Q: The target is an HNH domain-containing protein from Methylomonas, possibly just one domain of it. Its sequence is: MARARKSLVKPRLIAFNRQAGRCFYCEQPMWMNNLDEFASSHRLKPSQAMHLKCTGEHLQAHSEGGKADRTNIVAVCAYCNRLRHQRKEPPTPEDYKALVNRRLSQGKWYGLRL

The starting design is a 70-residue minibinder: QEKEEEFKKVLEFAKEGKYSADELVDFAIILMMGEGFPYSFELKKKALEYYKKYKGNDIEFIKNFYKKYQ

In silico complex, binder last:
């Protein structure tokens, strides 16, 4: 567990860039190391912006043509990551993405335009 | 370096004195999540128990949590 910590830095950055800086689940903007600048540009208090910190999350293997990376990392905001893992048995990423999108449409999810 | 700057920001949140135990515990856990440290039900529960040991001294809680979970 401790040794995997350093191995996630580069995959998380790659995922962040691949996702245009947006959360895999809620698709809202995230920050990595510039909290005050992010908060200011989005007119958030720093405490509000903490929930949009970019984190890394492992996905299960993907089915596709050619080789699939079974340790693929996606970039996820801290809010979505926290709530997905709030229970002992988190929902699958696919089920959770559907849940998040439903809650966003109802105005019941954390975000910049609630 | 970036983790230290985030730690100082969370210390500022503790010094403001306007956040609940749940909020401060969440900030402390978020501080750690950027390096792949997972949020979990068990971690939140243990962190709240750990918080109680500081008897409302939010600043000392944050300092010692950071040291414990570096």
């Amino acid at each position: 567990m401790a040794r995997a910590r350093k191995s996630l830095v580069k995959p998380r950055l790659i995922a962040f860039n691949r996702q245009a800086g947006r959360c895999f689940y809620c698709e809202q903007p995230m920050w990595m190391n510039n909290l005050d600048e992010f908060a200011s540009s989005h007119r958030l208090k720093p405490s509000q912006a903490m929930h949009l910190k970019c984190t890394g999350e492992h996905l299960q293997a993907h089915s596709e043509g050619g080789k699939a990376d079974r340790t693929n990392i996606v970039a996820v905001c801290a809010y979505c990551n926290r709530l997905r893992h709030q229970r002992k048995e988190p929902p699958t990423p696919e089920d959770y993405k559907a849940l998040v999108n439903r809650r966003l449409s109802q105005g019941k999810w954390y975000g910049l335009r609630l | 370096q970036e983790k230290e700057e985030e730690f100082k920001k969370v210390l500022e949140f503790a010094k403001e004195g306007k956040y609940s135990a749940d909020e401060l515990v969440d900030f402390a856990i978020i501080l750690m999540m950027g390096e792949g440290f997972p949020y979990s039900f068990e971690l939140k529960k243990k962190a709240l128990e750990y918080y109680k040991k500081y008897k409302g001294n939010d600043i000392e809680f944050i300092k010692n949590f950071y040291k414990k979970y570096q």

Where does it sit on the target?

A: On a largely helical site, where the target's hydrophobic W31, L35, P46 and M50 lie alongside its basic R12, K53 and R82. Every structure and outcome here is a computed prediction, unverified by measurement. Each variant is made from the best design so far, called the parent.

Q: How would you characterise the effect of F41Y on binding?

A: Neutral: predicted binding is about unaltered, so the parent stays. In the binder's third helix, F41 forms a backbone-to-backbone hydrogen bond with target H85 and rests against target Q86, R87 and K88. Tyrosine keeps the bond but loses the packing, which suggests that the ring's contacts contribute little.

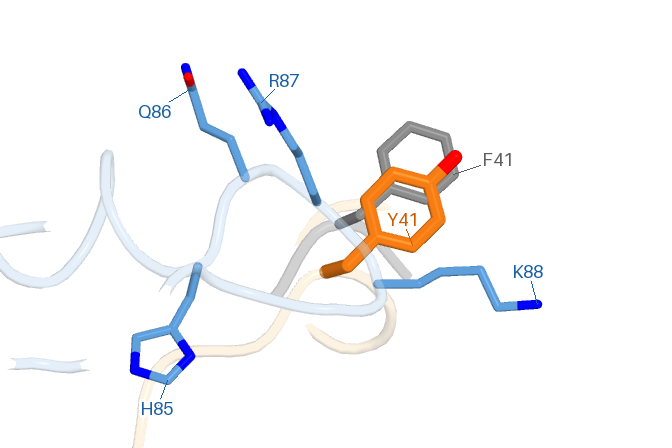
F41Y beside target H85, Q86, R87 and K88, with the old side chain gray, the new one orange and target residues blue. Only one of the repeated predictions is pictured each time, with dashes for its possible hydrogen bonds; some don't hold up in repeat predictions, and the text doesn't count them.

Q: Which direction does binding move with D26E/E42M?

A: Nowhere much; the prediction stays flat, and neither change is kept. In helix 2, glutamate preserves D26's salt bridge and packing with target R82, so either acid seems to serve. In helix 3, E42 only grazes target K88, and methionine finds no lasting contact.

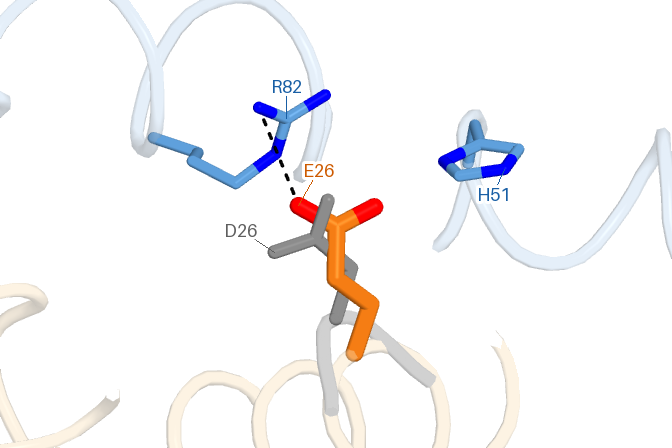
D26E with target H51 and R82.

Q: With F13Y, would you call the result a stronger or weaker binder?

A: Much weaker, by prediction. F13, in helix 1, lies against target P46, S47 and M50. Tyrosine touches target L35 and P46 instead, and binder K9 loses its contact with that leucine. The added hydroxyl probably fits poorly in this mostly nonpolar patch and displaces the ring.

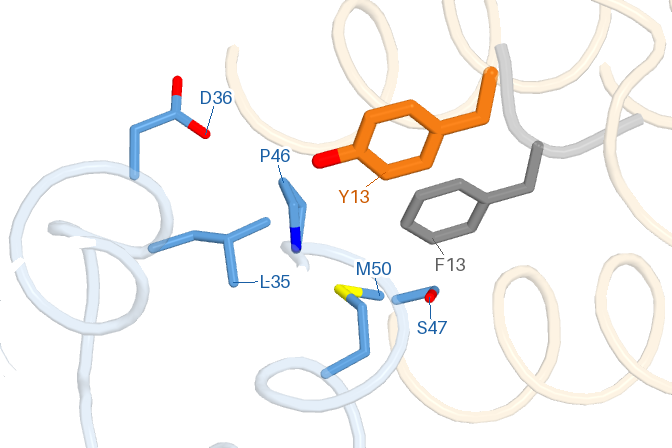
F13Y among target L35, D36, P46, S47 and M50.

Q: Can you tell me whether F41Q damages the interface?

A: No, it likely benefits binding, and this variant becomes the parent. Glutamine gives up the contacts with target H85, R87 and K88, but stays against target Q86 and hydrogen-bonds to its backbone. Binder Y39 also gains contact with that residue. A flexible amide may suit the exposed backbone here better than a ring does.

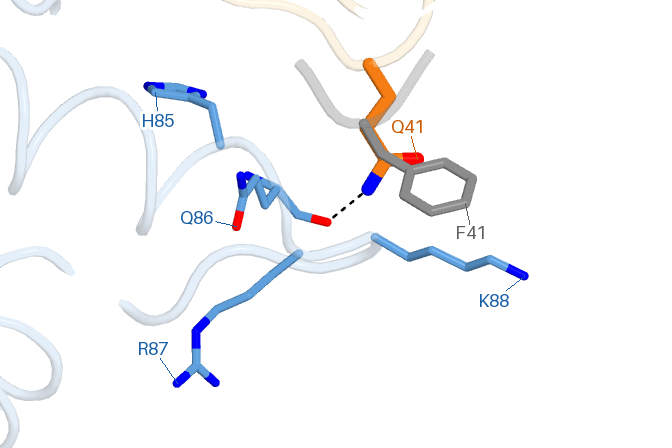
F41Q beside target H85, Q86, R87 and K88.

Q: Does binding rise after D22K/P38E?

A: Yes, it is predicted to rise, and both changes join F41Q in the parent. In the loop after helix 2, P38 only brushes target R5, whereas glutamate settles against target L8. Nearby, binder F37 gains contact with target K6, and binder M33 a backbone hydrogen bond to target R12.

In helix 2, D22 has no stable contact, and lysine puts a positive charge near target R82, which would ordinarily repel. Removing proline may let the loop fit better, but neither change is tested alone.

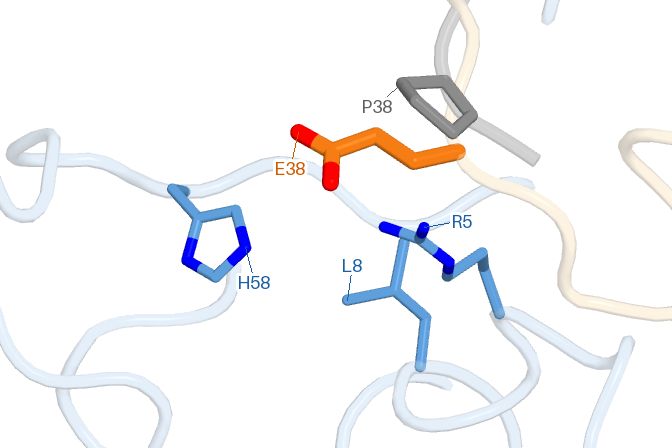
P38E with target R5, L8 and H58.

Q: Is the interaction likely to be reinforced by F27V/E35D?

A: No, it is likely undermined severely. F27, in helix 2, covers target S47 and M50. The smaller valine reaches only the methionine, and binder Y19 loses its hydrogen bond to target S47. Further along that helix, E35 skims target K6 and V9, while aspartate forms a salt bridge with target R12. That bridge evidently cannot rescue the pair.

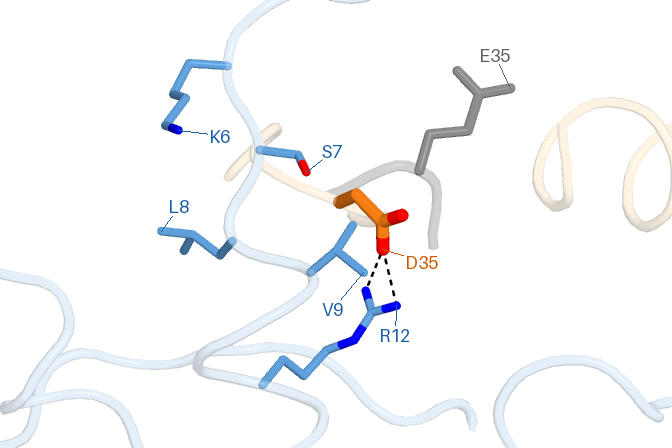
E35D with target K6, S7, L8, V9 and R12.

Q: What is the effect of E6L on binding?

A: Neutral in the model, so the parent keeps E6. This helix 1 glutamate leans on target W31 and forms a salt bridge with target K53. Leucine keeps the tryptophan contact and trades the bridge for packing against target M50, plausibly an even exchange. Binder Y19's hydrogen bond to target S47 disappears here too, while binder E38 gains one to target H58.

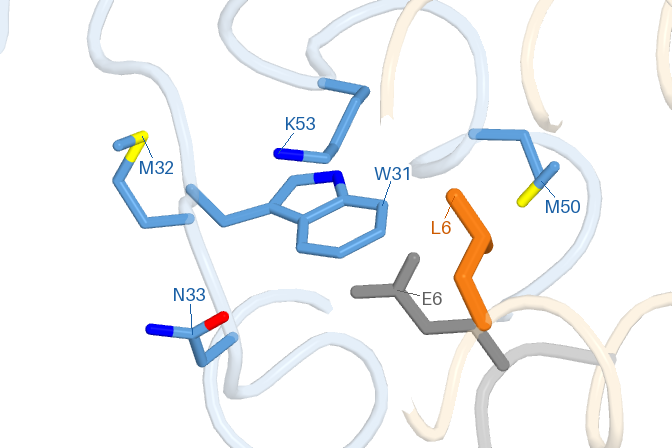
E6L near target W31, M32, N33, M50 and K53.

Q: Which way does binding go with E6Y/F13Y?

A: Steeply downward, the model predicts. Binder Y6 replaces the old contacts with hydrogen bonds to target K53 and the backbone of target M32. Binder Y13, however, hardly reaches target L35, P46 and M50, in the patch where phenylalanine sits closely. Since F13Y alone does great harm, it could account for this loss.

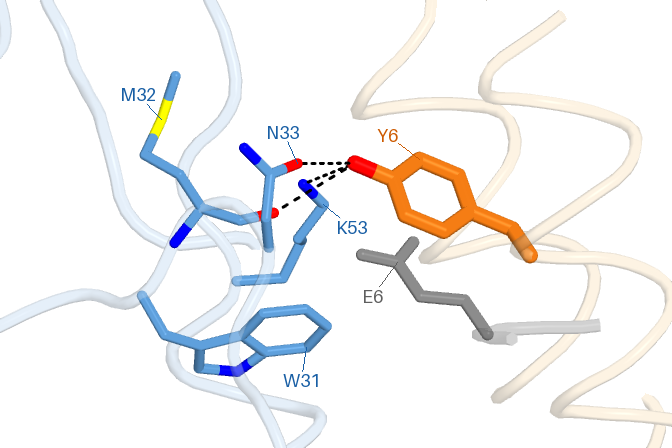
E6Y near target W31, M32, N33 and K53.

Q: Would I30L/E38L make a stronger or weaker binder?

A: A far weaker one is expected. I30, in helix 2, nestles among target M50, H51, K53 and A78, and leucine retains only the methionine contact. In the loop, binder L38 leaves target L8 and merely grazes target N81, while binder M33 loses its bond to target R12. Isoleucine's branching may matter, but the two changes cannot be separated.

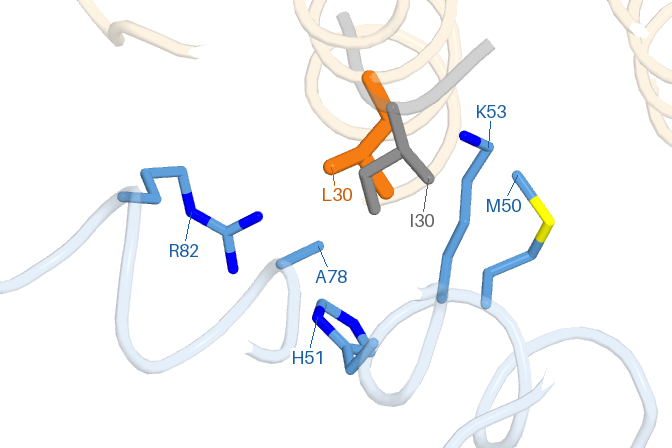
I30L among target M50, H51, K53, A78 and R82.

Q: Does E35D on its own damage the interface?

A: Yes, binding likely suffers. The glutamate's faint contacts with target K6 and V9 vanish, and this time aspartate makes no salt bridge. Binder F37 also comes away from target K6. The shorter side chain may unsettle the neighbouring loop, though such light contacts explain the loss only in part.

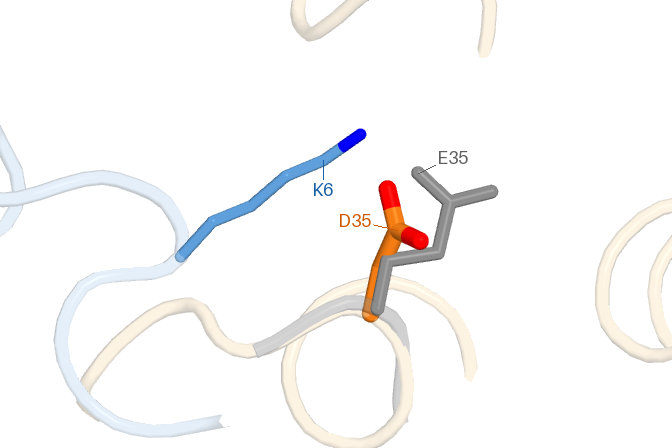
E35D with target K6.

Q: Does binding increase after D58N?

A: No, computed binding stays about flat, and the parent is unchanged. Binder position 58 is in helix 4, where neither aspartate nor asparagine engages the target, so its charge probably matters little.

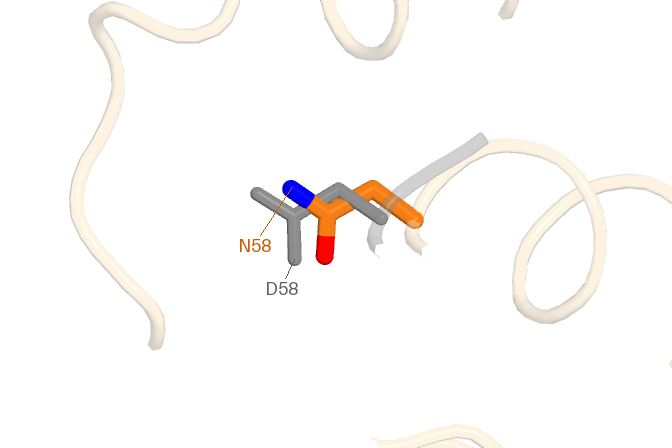
D58N, with no target residue close enough to be drawn.

Q: Is Y19L likely to reinforce the interaction?

A: No, it likely undermines it badly. From the loop between the first two helices, Y19 touches and hydrogen-bonds to target S47, while leucine makes no lasting contact. The E6L variant loses that hydrogen bond at little cost, so the reach and bulk of the ring may matter more than its hydroxyl.

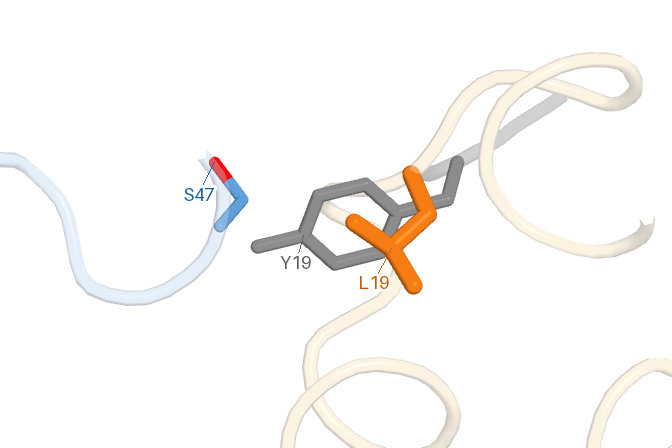
Y19L beside target S47.

Q: How would you describe the effect of F27T?

A: Strongly unfavourable for predicted binding. Like valine, threonine keeps contact with target M50 but misses target S47. Binder F13 also loses its hold on both, which suggests that the two phenylalanines support each other and a small branched residue cannot fill the space.

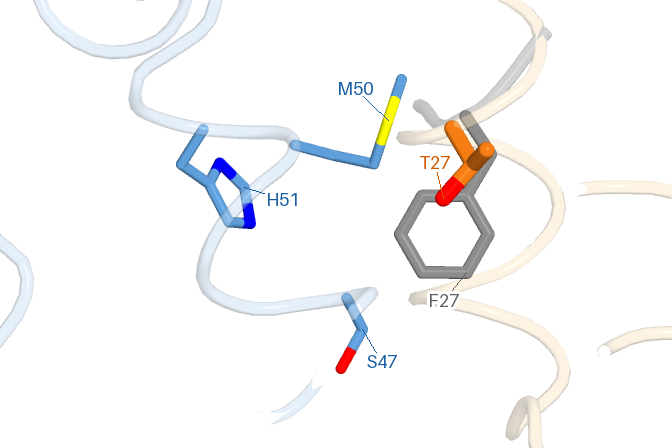
F27T with target S47, M50 and H51.

Q: Where does binding move with K9N/F27H?

A: Far downward, by prediction. In the parent, K9 in helix 1 lies along target L35 and forms a salt bridge with target D36, while F27 covers target S47 and M50. The variant cannot be placed reliably on the target, so its contacts are unknown. Losing the charge, adding a smaller polar ring, or both could be responsible.

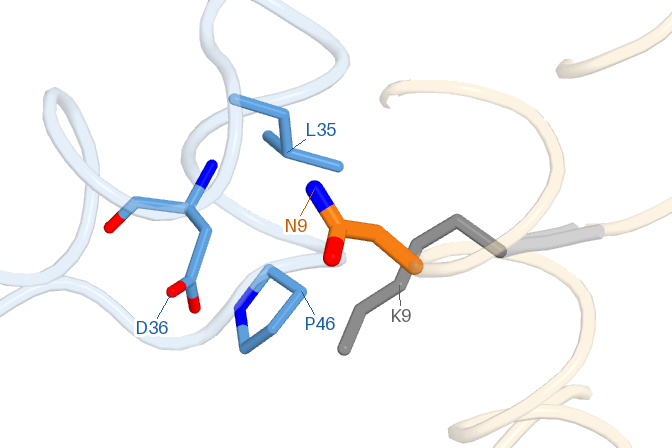
K9N with target L35, D36 and P46.

Q: Is the binder stronger or weaker with E35M/Q41K?

A: Neither; it is modelled as comparable, and the parent stays. Binder M35 skims target K6 and V9 just as glutamate does, hinting that length counts for more than charge there. In the current parent, Q41 hydrogen-bonds to the backbone of target H85. Lysine, also long and polar, rests against target Q86 instead.

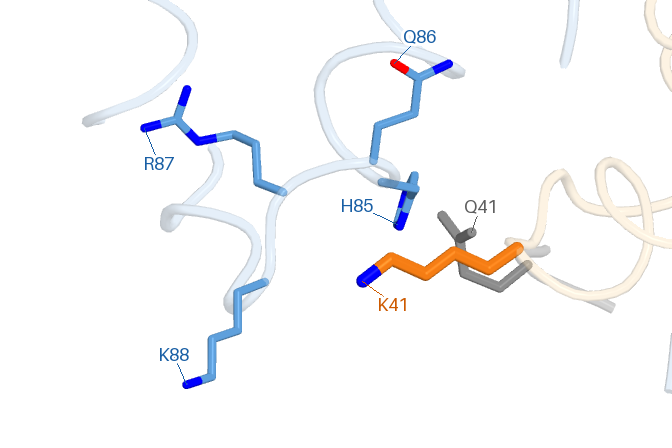
Q41K beside target H85, Q86, R87 and K88.

Q: Would M33G damage the interface?

A: Yes, binding likely suffers greatly. M33, in helix 2, fits against target T55, N81 and R82 and makes a backbone hydrogen bond to target R12. Glycine holds none of these, and the binder shifts on the target. It probably leaves a gap, and may also loosen the helix.

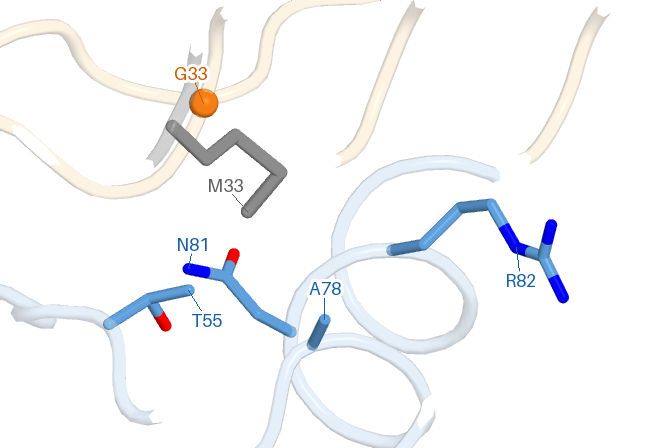
M33G among target T55, A78, N81 and R82.

Q: Does binding go up after Q41F?

A: No, it is predicted to fall. The restored phenylalanine lies against target H85, but its side chain cannot supply glutamine's hydrogen bond to that residue's backbone. This agrees with F41Q and supports a preference for a flexible polar residue here.

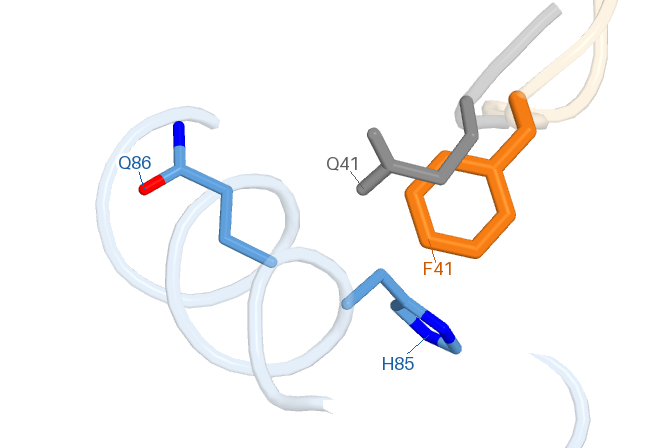
Q41F beside target H85 and Q86.

Q: Is the interaction likely to be strengthened by E2H/G34E?

A: No, it is likely weakened sharply. In helix 1, histidine touches target N33 just as E2 does. In helix 2, glutamate keeps G34's backbone hydrogen bond to target R12 and adds salt bridges to target R12 and K53. Yet binder I30, M33 and F37 lose contact with target H51, R82 and K6, respectively. A side chain at position 34 may wedge the surfaces apart, though that change is not isolated.

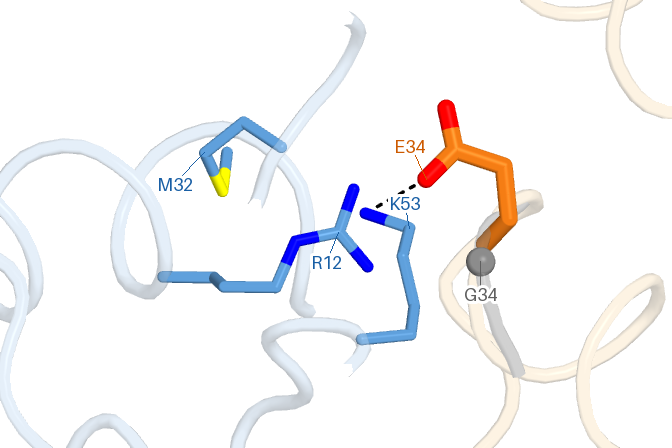
G34E with target R12, M32 and K53.

Q: Which design comes out best overall?

A: The one carrying D22K/P38E/F41Q. It is predicted to bind far better than the start, with a confidently modelled interface. Its sequence is: QEKEEEFKKVLEFAKEGKYSAKELVDFAIILMMGEGFEYSQELKKKALEYYKKYKGNDIEFIKNFYKKYQ

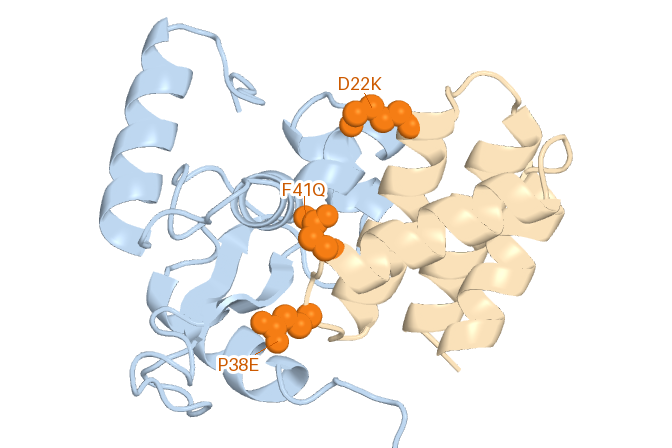
The final complex, with the target pale blue, the binder pale orange and side chains that differ from the start as orange spheres.

Q: What does this target want from a binder?

A: The predictions favour an aromatic group, binder F13, Y19 and F27, over target P46, S47 and M50. Beside it they favour the close hydrophobic fit of binder I30 and M33, and probably a glycine at 34, whose backbone meets target R12. Binder E6, K9 and D26 pair with target K53, D36 and R82, though leucine at 6 and glutamate at 26 appear tolerated.

At the edges, they favour a flexible polar residue such as glutamine at binder position 41, a long side chain at 35, and E38 together with K22. The things to avoid in the binder are tyrosine at 13, leucine at 19, small residues at 27 or 33, aspartate at 35 and an aromatic ring at 41. New salt bridges do not appear to repay the loss of close packing.